The target is a metal-sulfur cluster assembly factor from a Thermoprotei archaeon.

Target sequence: MSDLEKRIWDALREIMDPEIGLNIVDAGLVRDIKIEDGKVTVLFRPTSPFCPLMKYFAVMIKKRVEEVEGVKEVKVETVFP

Starting nanobody, numbered sequentially along the chain: QVQLQESGGGLVQAGSSLRLACAATGSFDIILTTGWYRQAPGKQRGMVAIIKLSGVTSYADSVKGRFTISRDNAKNTVYLQMNSLKPEDTATYYCHATIIFIPGLEVRIEDYWGQGTQVTVSS

Predicted structure:
Amino acid sequence: MSDLEKRIWDALREIMDPEIGLNIVDAGLVRDIKIEDGKVTVLFRPTSPFCPLMKYFAVMIKKRVEEVEGVKEVKVETVFP
Amino acid sequence: QVQLQESGGGLVQAGSSLRLACAATGSFDIILTTGWYRQAPGKQRGMVAIIKLSGVTSYADSVKGRFTISRDNAKNTVYLQMNSLKPEDTATYYCHATIIFIPGLEVRIEDYWGQGTQVTVSS
């Protein structure tokens, strides 16, 4: 795992799910991240297709990941296994 | 910005029912949790019932089976149906909500309380 990727995962662990009291990584809400030339895509996996907190999570992910040194842009994509 | 307005309190005899309502008005993005708390004279304010955004509900042991919390999302209103009322249910009932505001890329989470509505249950 690259140093940049580790720092992005650490930033994601700072985002709390306000309903359950776990960070979004430990809650299983982040499936993966993709990094290409400082462009980061966060693959977000909500627990249901109608996640009422989606706007909250998208804003928090964008804000926290954009603050990581070396990140140029952030995209949040919703995935459903 | 947000106001919580309770209604439905009153004076009733033991064994009666009441339905409290709490309407949220104003400008907000997400109502995360809404609930009812109560405070009798000389006691601390305690949780009665809460309903989370997910629809999960929680009740104080003293009201389980008698009280039901429900939500009408179209009206931004939460109800407390109180059945089989007892004198020990006498209290001021307060609506509480935790609300998320998302102005642009900023997130604020704030708590709001209503003014309270009196419920008095006579024996």

Nothing here was measured in an experiment; the structures and binding effects are all computed predictions.

## Ile109Phe

The nanobody's Ile109, in CDR3, only grazed target Tyr56. Replacing it with Phe gave a predicted gain, and this variant became the template. Phe109 packed against both Pro18 and Tyr56 of the target, probably because a flat ring reaches farther and sits well against other rings.

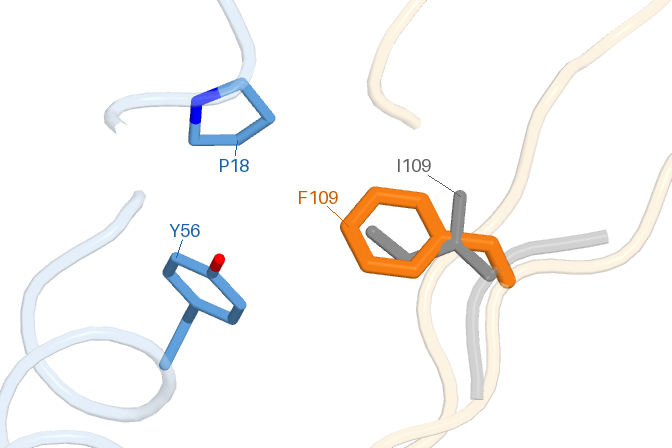
Ile109Phe beside target Pro18 and Tyr56, with the old side chain gray, the new one orange and target residues blue. Dashes in these pictures mark polar contacts in a single prediction; the text counts only contacts that most of the models share.

## Leu53Asn/Ile102Gln

In the template, CDR2's Leu53 rested on target Pro52 and Leu53, while CDR3's Ile102 lay against target Lys55, Tyr56 and Val59. The pair of mutations produced a large predicted loss. No reliable binding pose emerged. Polar amides presumably suit these greasy surfaces poorly, though either mutation could have been responsible.

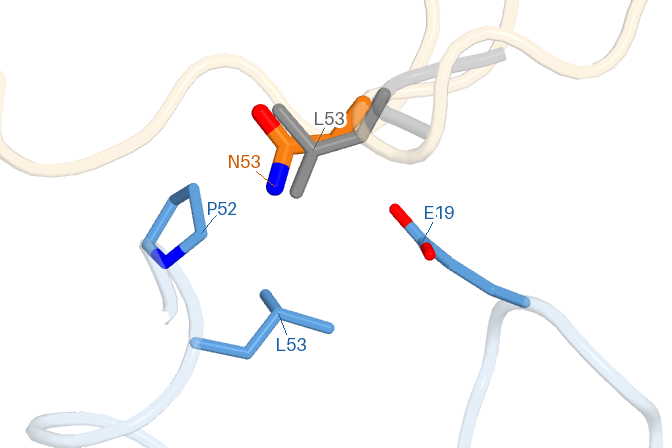
Leu53Asn with target Glu19, Pro52 and Leu53.

## Thr33Gln/Leu53Val

Thr33 in CDR1 had no consistent target contact, and the nanobody's Leu53 sat on target Pro52 and Leu53. A predicted gain made this variant the new template. Val53 kept both contacts and also packed against target Glu19, while Gln33 stayed out of the interface. A better fit for the shorter side chain is plausible, but this variant alone could not separate the mutations.

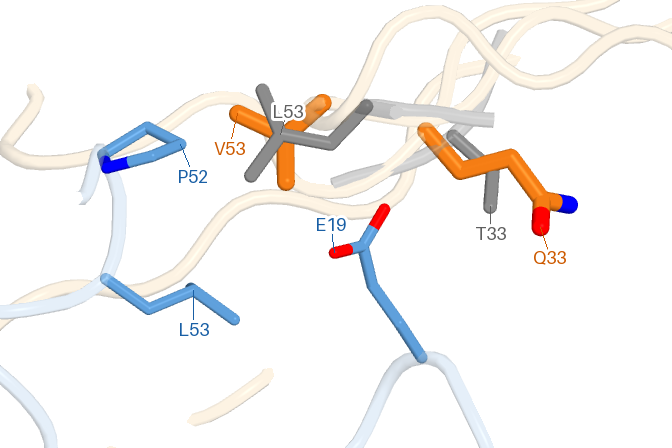
Thr33Gln/Leu53Val with target Glu19, Pro52 and Leu53.

## Thr34Ser

CDR1's Thr34 made no lasting contact with the target. Predicted binding was essentially unchanged with Ser, so the template kept Thr. Ser34 did not engage the target either, and the missing methyl group apparently mattered little.

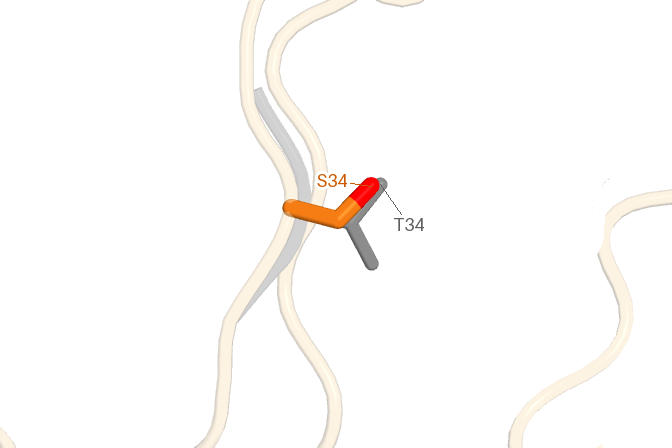
Thr34Ser, with no target residue near enough to draw.

## Pro103Asp/Glu106Asp

Neither Pro103 nor Glu106, both in CDR3, touched the target consistently. The result was a predicted gain, and both mutations were carried forward. Neither Asp made a stable contact, so the contacts do not explain it. Altered loop shape or extra negative charge near the target's lysines might have helped.

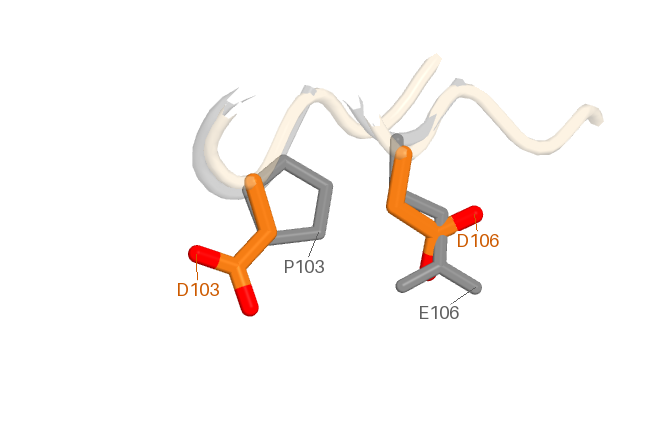
Pro103Asp/Glu106Asp, with no target residue within drawing range.

## Leu105Thr/Phe109Ile

CDR3's Leu105 lay along target Lys62 and Lys63, and Phe109 covered target Pro18 and Tyr56. This variant showed a predicted loss and was dropped. Thr105 traded the packing for a backbone hydrogen bond to Lys63, and Ile109 only brushed Pro18. Undoing the earlier Phe mutation likely accounted for at least part of the cost.

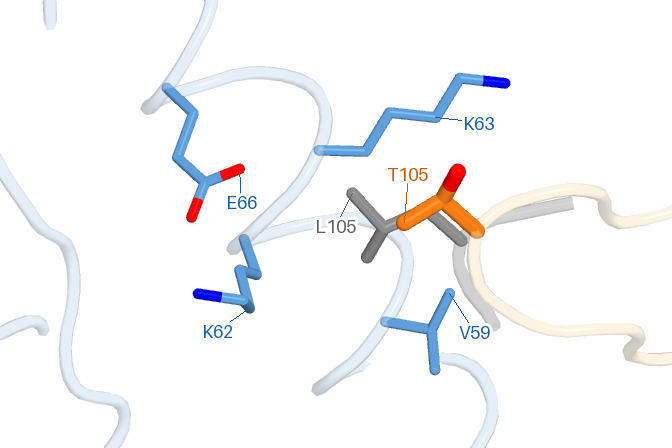
Leu105Thr with target Val59, Lys62, Lys63 and Glu66.

## Ile102Ala/Val107Pro

Ile102 contacted target Lys55, Tyr56 and Val59, and its CDR3 neighbor Val107 contacted target Tyr56, Val59 and Met60. The predicted loss was large, leaving the template as it was. The complex could not be modelled with confidence. Ala removes nonpolar bulk and Pro restricts the backbone, and either could have disrupted the loop's fit.

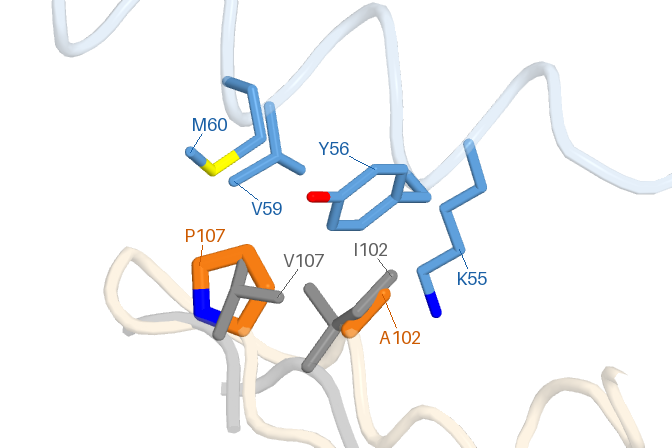
Ile102Ala/Val107Pro with target Lys55, Tyr56, Val59 and Met60.

## Phe109Gly

This mutation removed the nanobody ring that lay against target Pro18 and Tyr56. A large predicted loss followed. Gly109 held no contact, and the nanobody's Ile100 and Ile102 also lost their packing on Tyr56. That suggests Phe109 supports a whole nonpolar cluster, although glycine's flexibility may also have loosened CDR3.

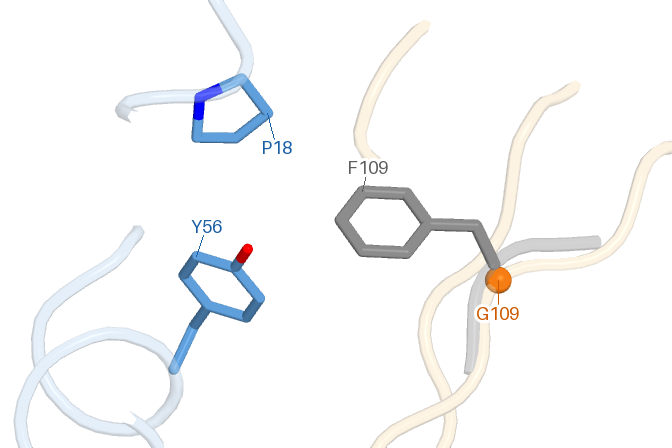
Phe109Gly with target Pro18 and Tyr56.

## Val53Leu

The template's Val53 packed against target Glu19, Pro52 and Leu53. Restoring the original Leu brought a predicted loss, so Val stayed. Leu kept the Pro52 and Leu53 contacts and made a backbone hydrogen bond to Glu19, but neither it nor the nanobody's Lys52 packed against Glu19. This isolated the preference for Val, whose compact shape probably lets CDR2 settle closer.

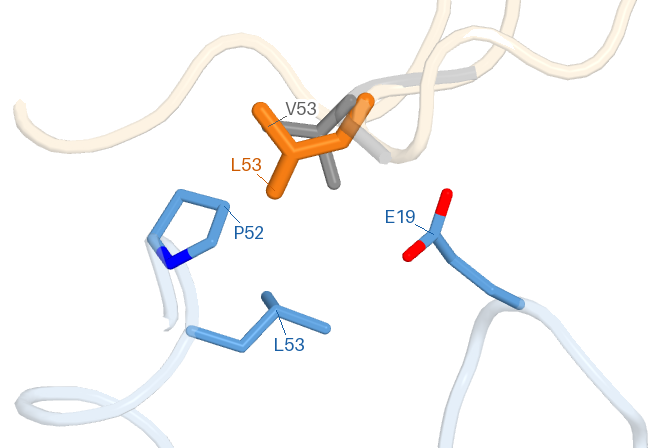
Val53Leu with target Glu19, Pro52 and Leu53.

## Ile30Ala/Phe109Arg

CDR1's Ile30 leaned on target Leu53, and Phe109 on target Pro18 and Tyr56. Together the mutations caused a large predicted loss. Ala30 only skimmed target Pro52 and Leu53, Arg109 hardly reached Pro18 and Tyr56, and the nanobody's Ile102 came off target Val59. Weaker nonpolar packing at both sites is the likely cause, in unknown proportions.

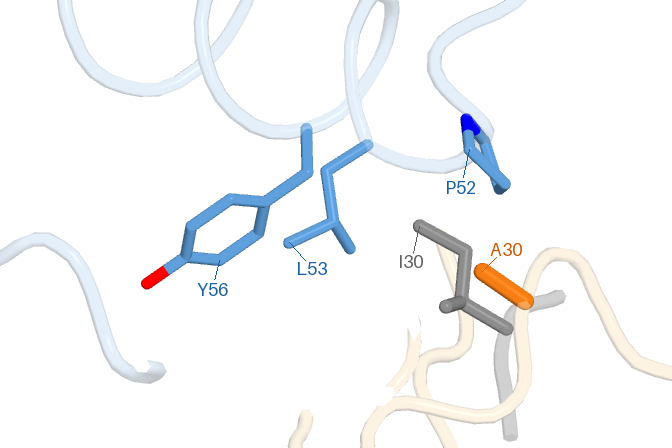
Ile30Ala with target Pro52, Leu53 and Tyr56.

## Ile100Leu

Ile100 in CDR3 packed against target Tyr56. Exchanging it for its isomer led to a large predicted loss. Leu100 still packed against Tyr56, so the contacts offer no explanation. Ile branches closer to the backbone, which may matter for holding the loop in shape.

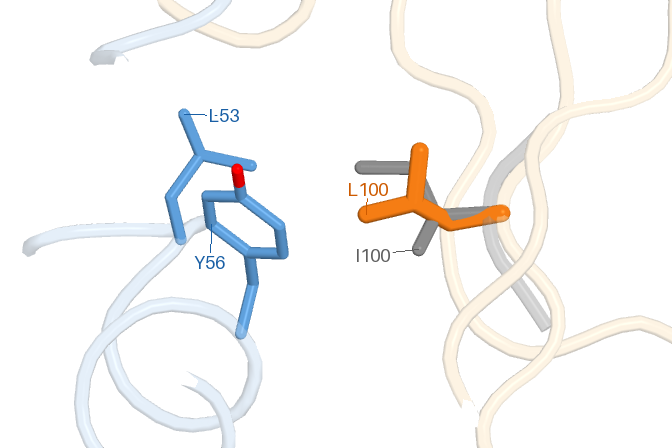
Ile100Leu with target Leu53 and Tyr56.

## Ile102Ser/Phe109Ala

The nanobody's Ile102 and Phe109 shared target Tyr56, with Ile102 also on Lys55 and Val59, and Phe109 on Pro18. Shrinking both meant a large predicted loss. No dependable pose was found, probably because too little nonpolar surface remained to cover the tyrosine.

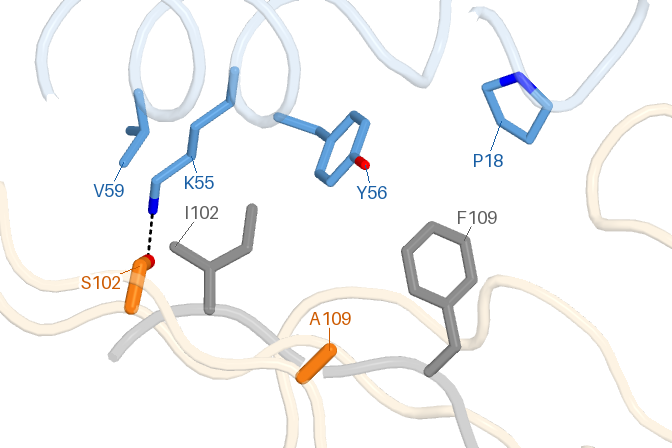
Ile102Ser/Phe109Ala with target Pro18, Lys55, Tyr56 and Val59.

## Leu105Asp/Phe109Val

Leu105 rested on target Lys62 and Lys63, and Phe109 on target Pro18 and Tyr56. Here the prediction was a large loss. Asp105 made a backbone hydrogen bond to Lys63 but no salt bridge. Val109 had no persistent contact, and the nanobody's Lys52 stopped packing against target Glu19. Losing the ring could explain much of this, so the effect of Asp105 remains uncertain.

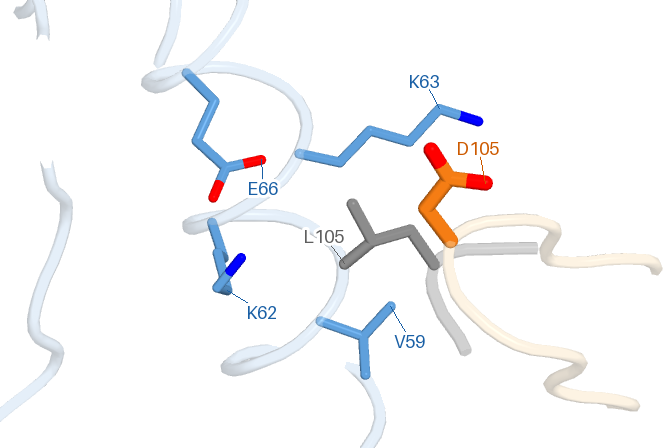
Leu105Asp with target Val59, Lys62, Lys63 and Glu66.

## Ile102Glu

This mutation put an acid where the nanobody's Ile102 met target Lys55, Tyr56 and Val59. On its own it gave a large predicted loss. The model had no trustworthy pose, despite the positive lysine nearby. Burying a carboxylate against Tyr56 and Val59 is likely costly, and a need for nonpolar bulk would also fit the variants carrying Gln, Ala or Ser here.

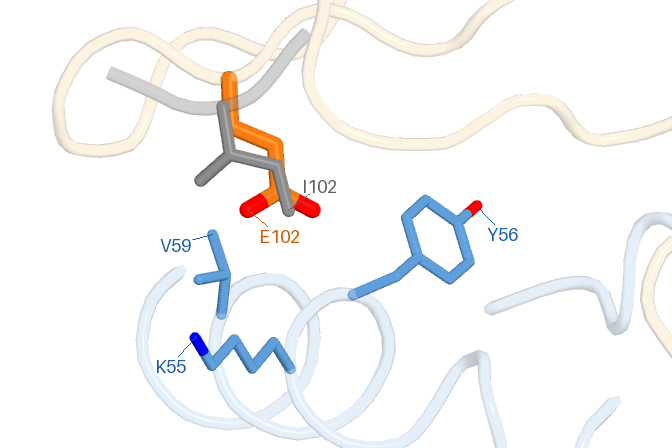
Ile102Glu with target Lys55, Tyr56 and Val59.

## Gly104Tyr/Leu105Ile

CDR3's Gly104 made only glancing contact with target Val59, while Leu105 packed along target Lys62 and Lys63. The variant was set aside with a predicted loss. Tyr104 still only grazed Val59, and Ile105 made light contact with Val59 and Lys63. Leu may fit the lysines' carbon chains better, or the loop may need glycine's freedom.

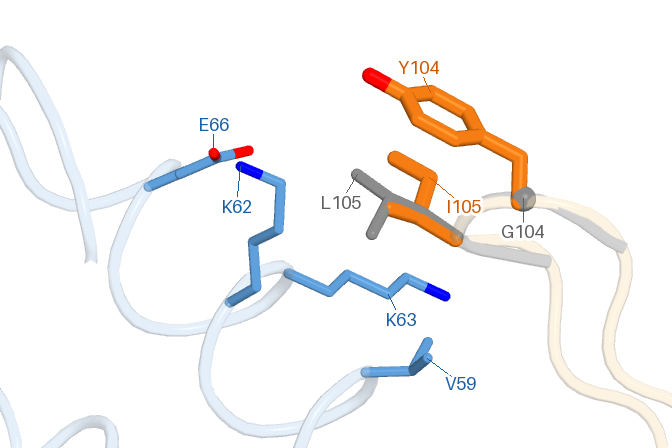
Gly104Tyr/Leu105Ile with target Val59, Lys62, Lys63 and Glu66.

## Asp29Phe/Val107Ile

CDR1's Asp29 formed a salt bridge with target Lys55, and Val107 sat on target Tyr56, Val59 and Met60. These mutations yielded a predicted loss. Phe29 replaced the salt bridge with packing on Lys55, while Ile107 kept the same partners as Val. The nanobody's Ile30 shifted from target Leu53 to Pro52, and its Ile102 lost Val59. The missing charge pair or crowding by the larger side chains could be responsible.

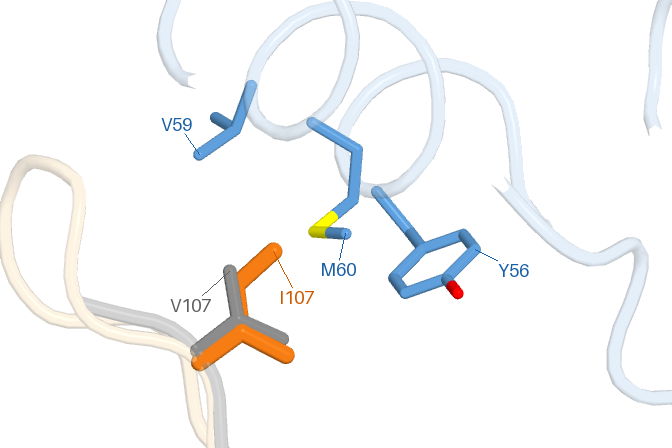
Val107Ile with target Tyr56, Val59 and Met60.

## Leu32Val/Phe109Trp

CDR1's Leu32 touched target Pro18 and Leu53, and Phe109 touched target Pro18 and Tyr56. The outcome was a large predicted loss. Val32 kept only Pro18, whereas Trp109 kept both partners and added target Met16. The extra contact did not rescue the variant: Trp may be too bulky, or Val too short to reach Leu53.

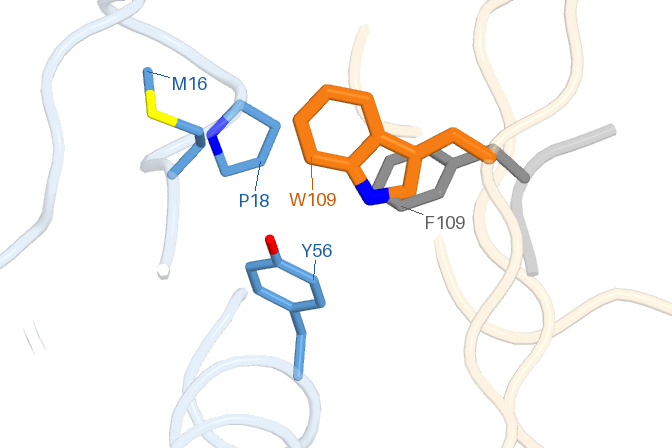
Phe109Trp with target Met16, Pro18 and Tyr56.

## The design and its interface

The best design carried Thr33Gln/Leu53Val/Pro103Asp/Glu106Asp/Ile109Phe. It showed a large predicted gain over the starting nanobody, with a confidently modelled interface.

Final sequence: QVQLQESGGGLVQAGSSLRLACAATGSFDIILQTGWYRQAPGKQRGMVAIIKVSGVTSYADSVKGRFTISRDNAKNTVYLQMNSLKPEDTATYYCHATIIFIDGLDVRFEDYWGQGTQVTVSS

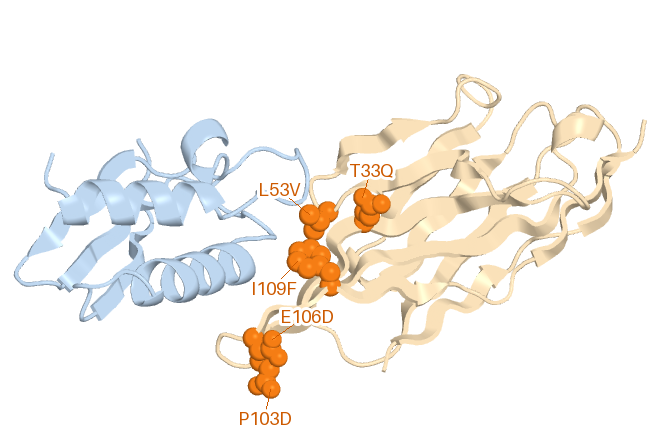
The whole final complex, with the target pale blue, the nanobody pale orange and the side chains that differ from the start as orange spheres.

The predictions favor a closely fitted nonpolar CDR3 surface over the target's helical Tyr56, Val59 and Met60. The nanobody supplies it with branched side chains at Ile100, Ile102 and Val107, plus a Phe109 ring bridging target Tyr56 and Pro18. Single mutations support Ile100, Ile102 and Phe109 directly; the case for Val107 rests on paired mutations.

At the target's loops, the predictions favor a compact Val at nanobody position 53, against Glu19, Pro52 and Leu53, with the nanobody's Lys52 and Ser54 hydrogen bonding to Glu19. The best design also kept Ile30 and Leu32 on the nonpolar loop residues, Asp29 paired with target Lys55, and Leu105 along target Lys62 and Lys63, though none of these was changed alone. Asp103 and Asp106 were favored as a pair, for reasons that remain unclear.

The changes to avoid, by these predictions, are charged, polar or tiny residues at nanobody position 102 and removal of the ring at 109. Similar side chains should not be assumed interchangeable either, since Leu brought a predicted loss in place of both Ile100 and Val53.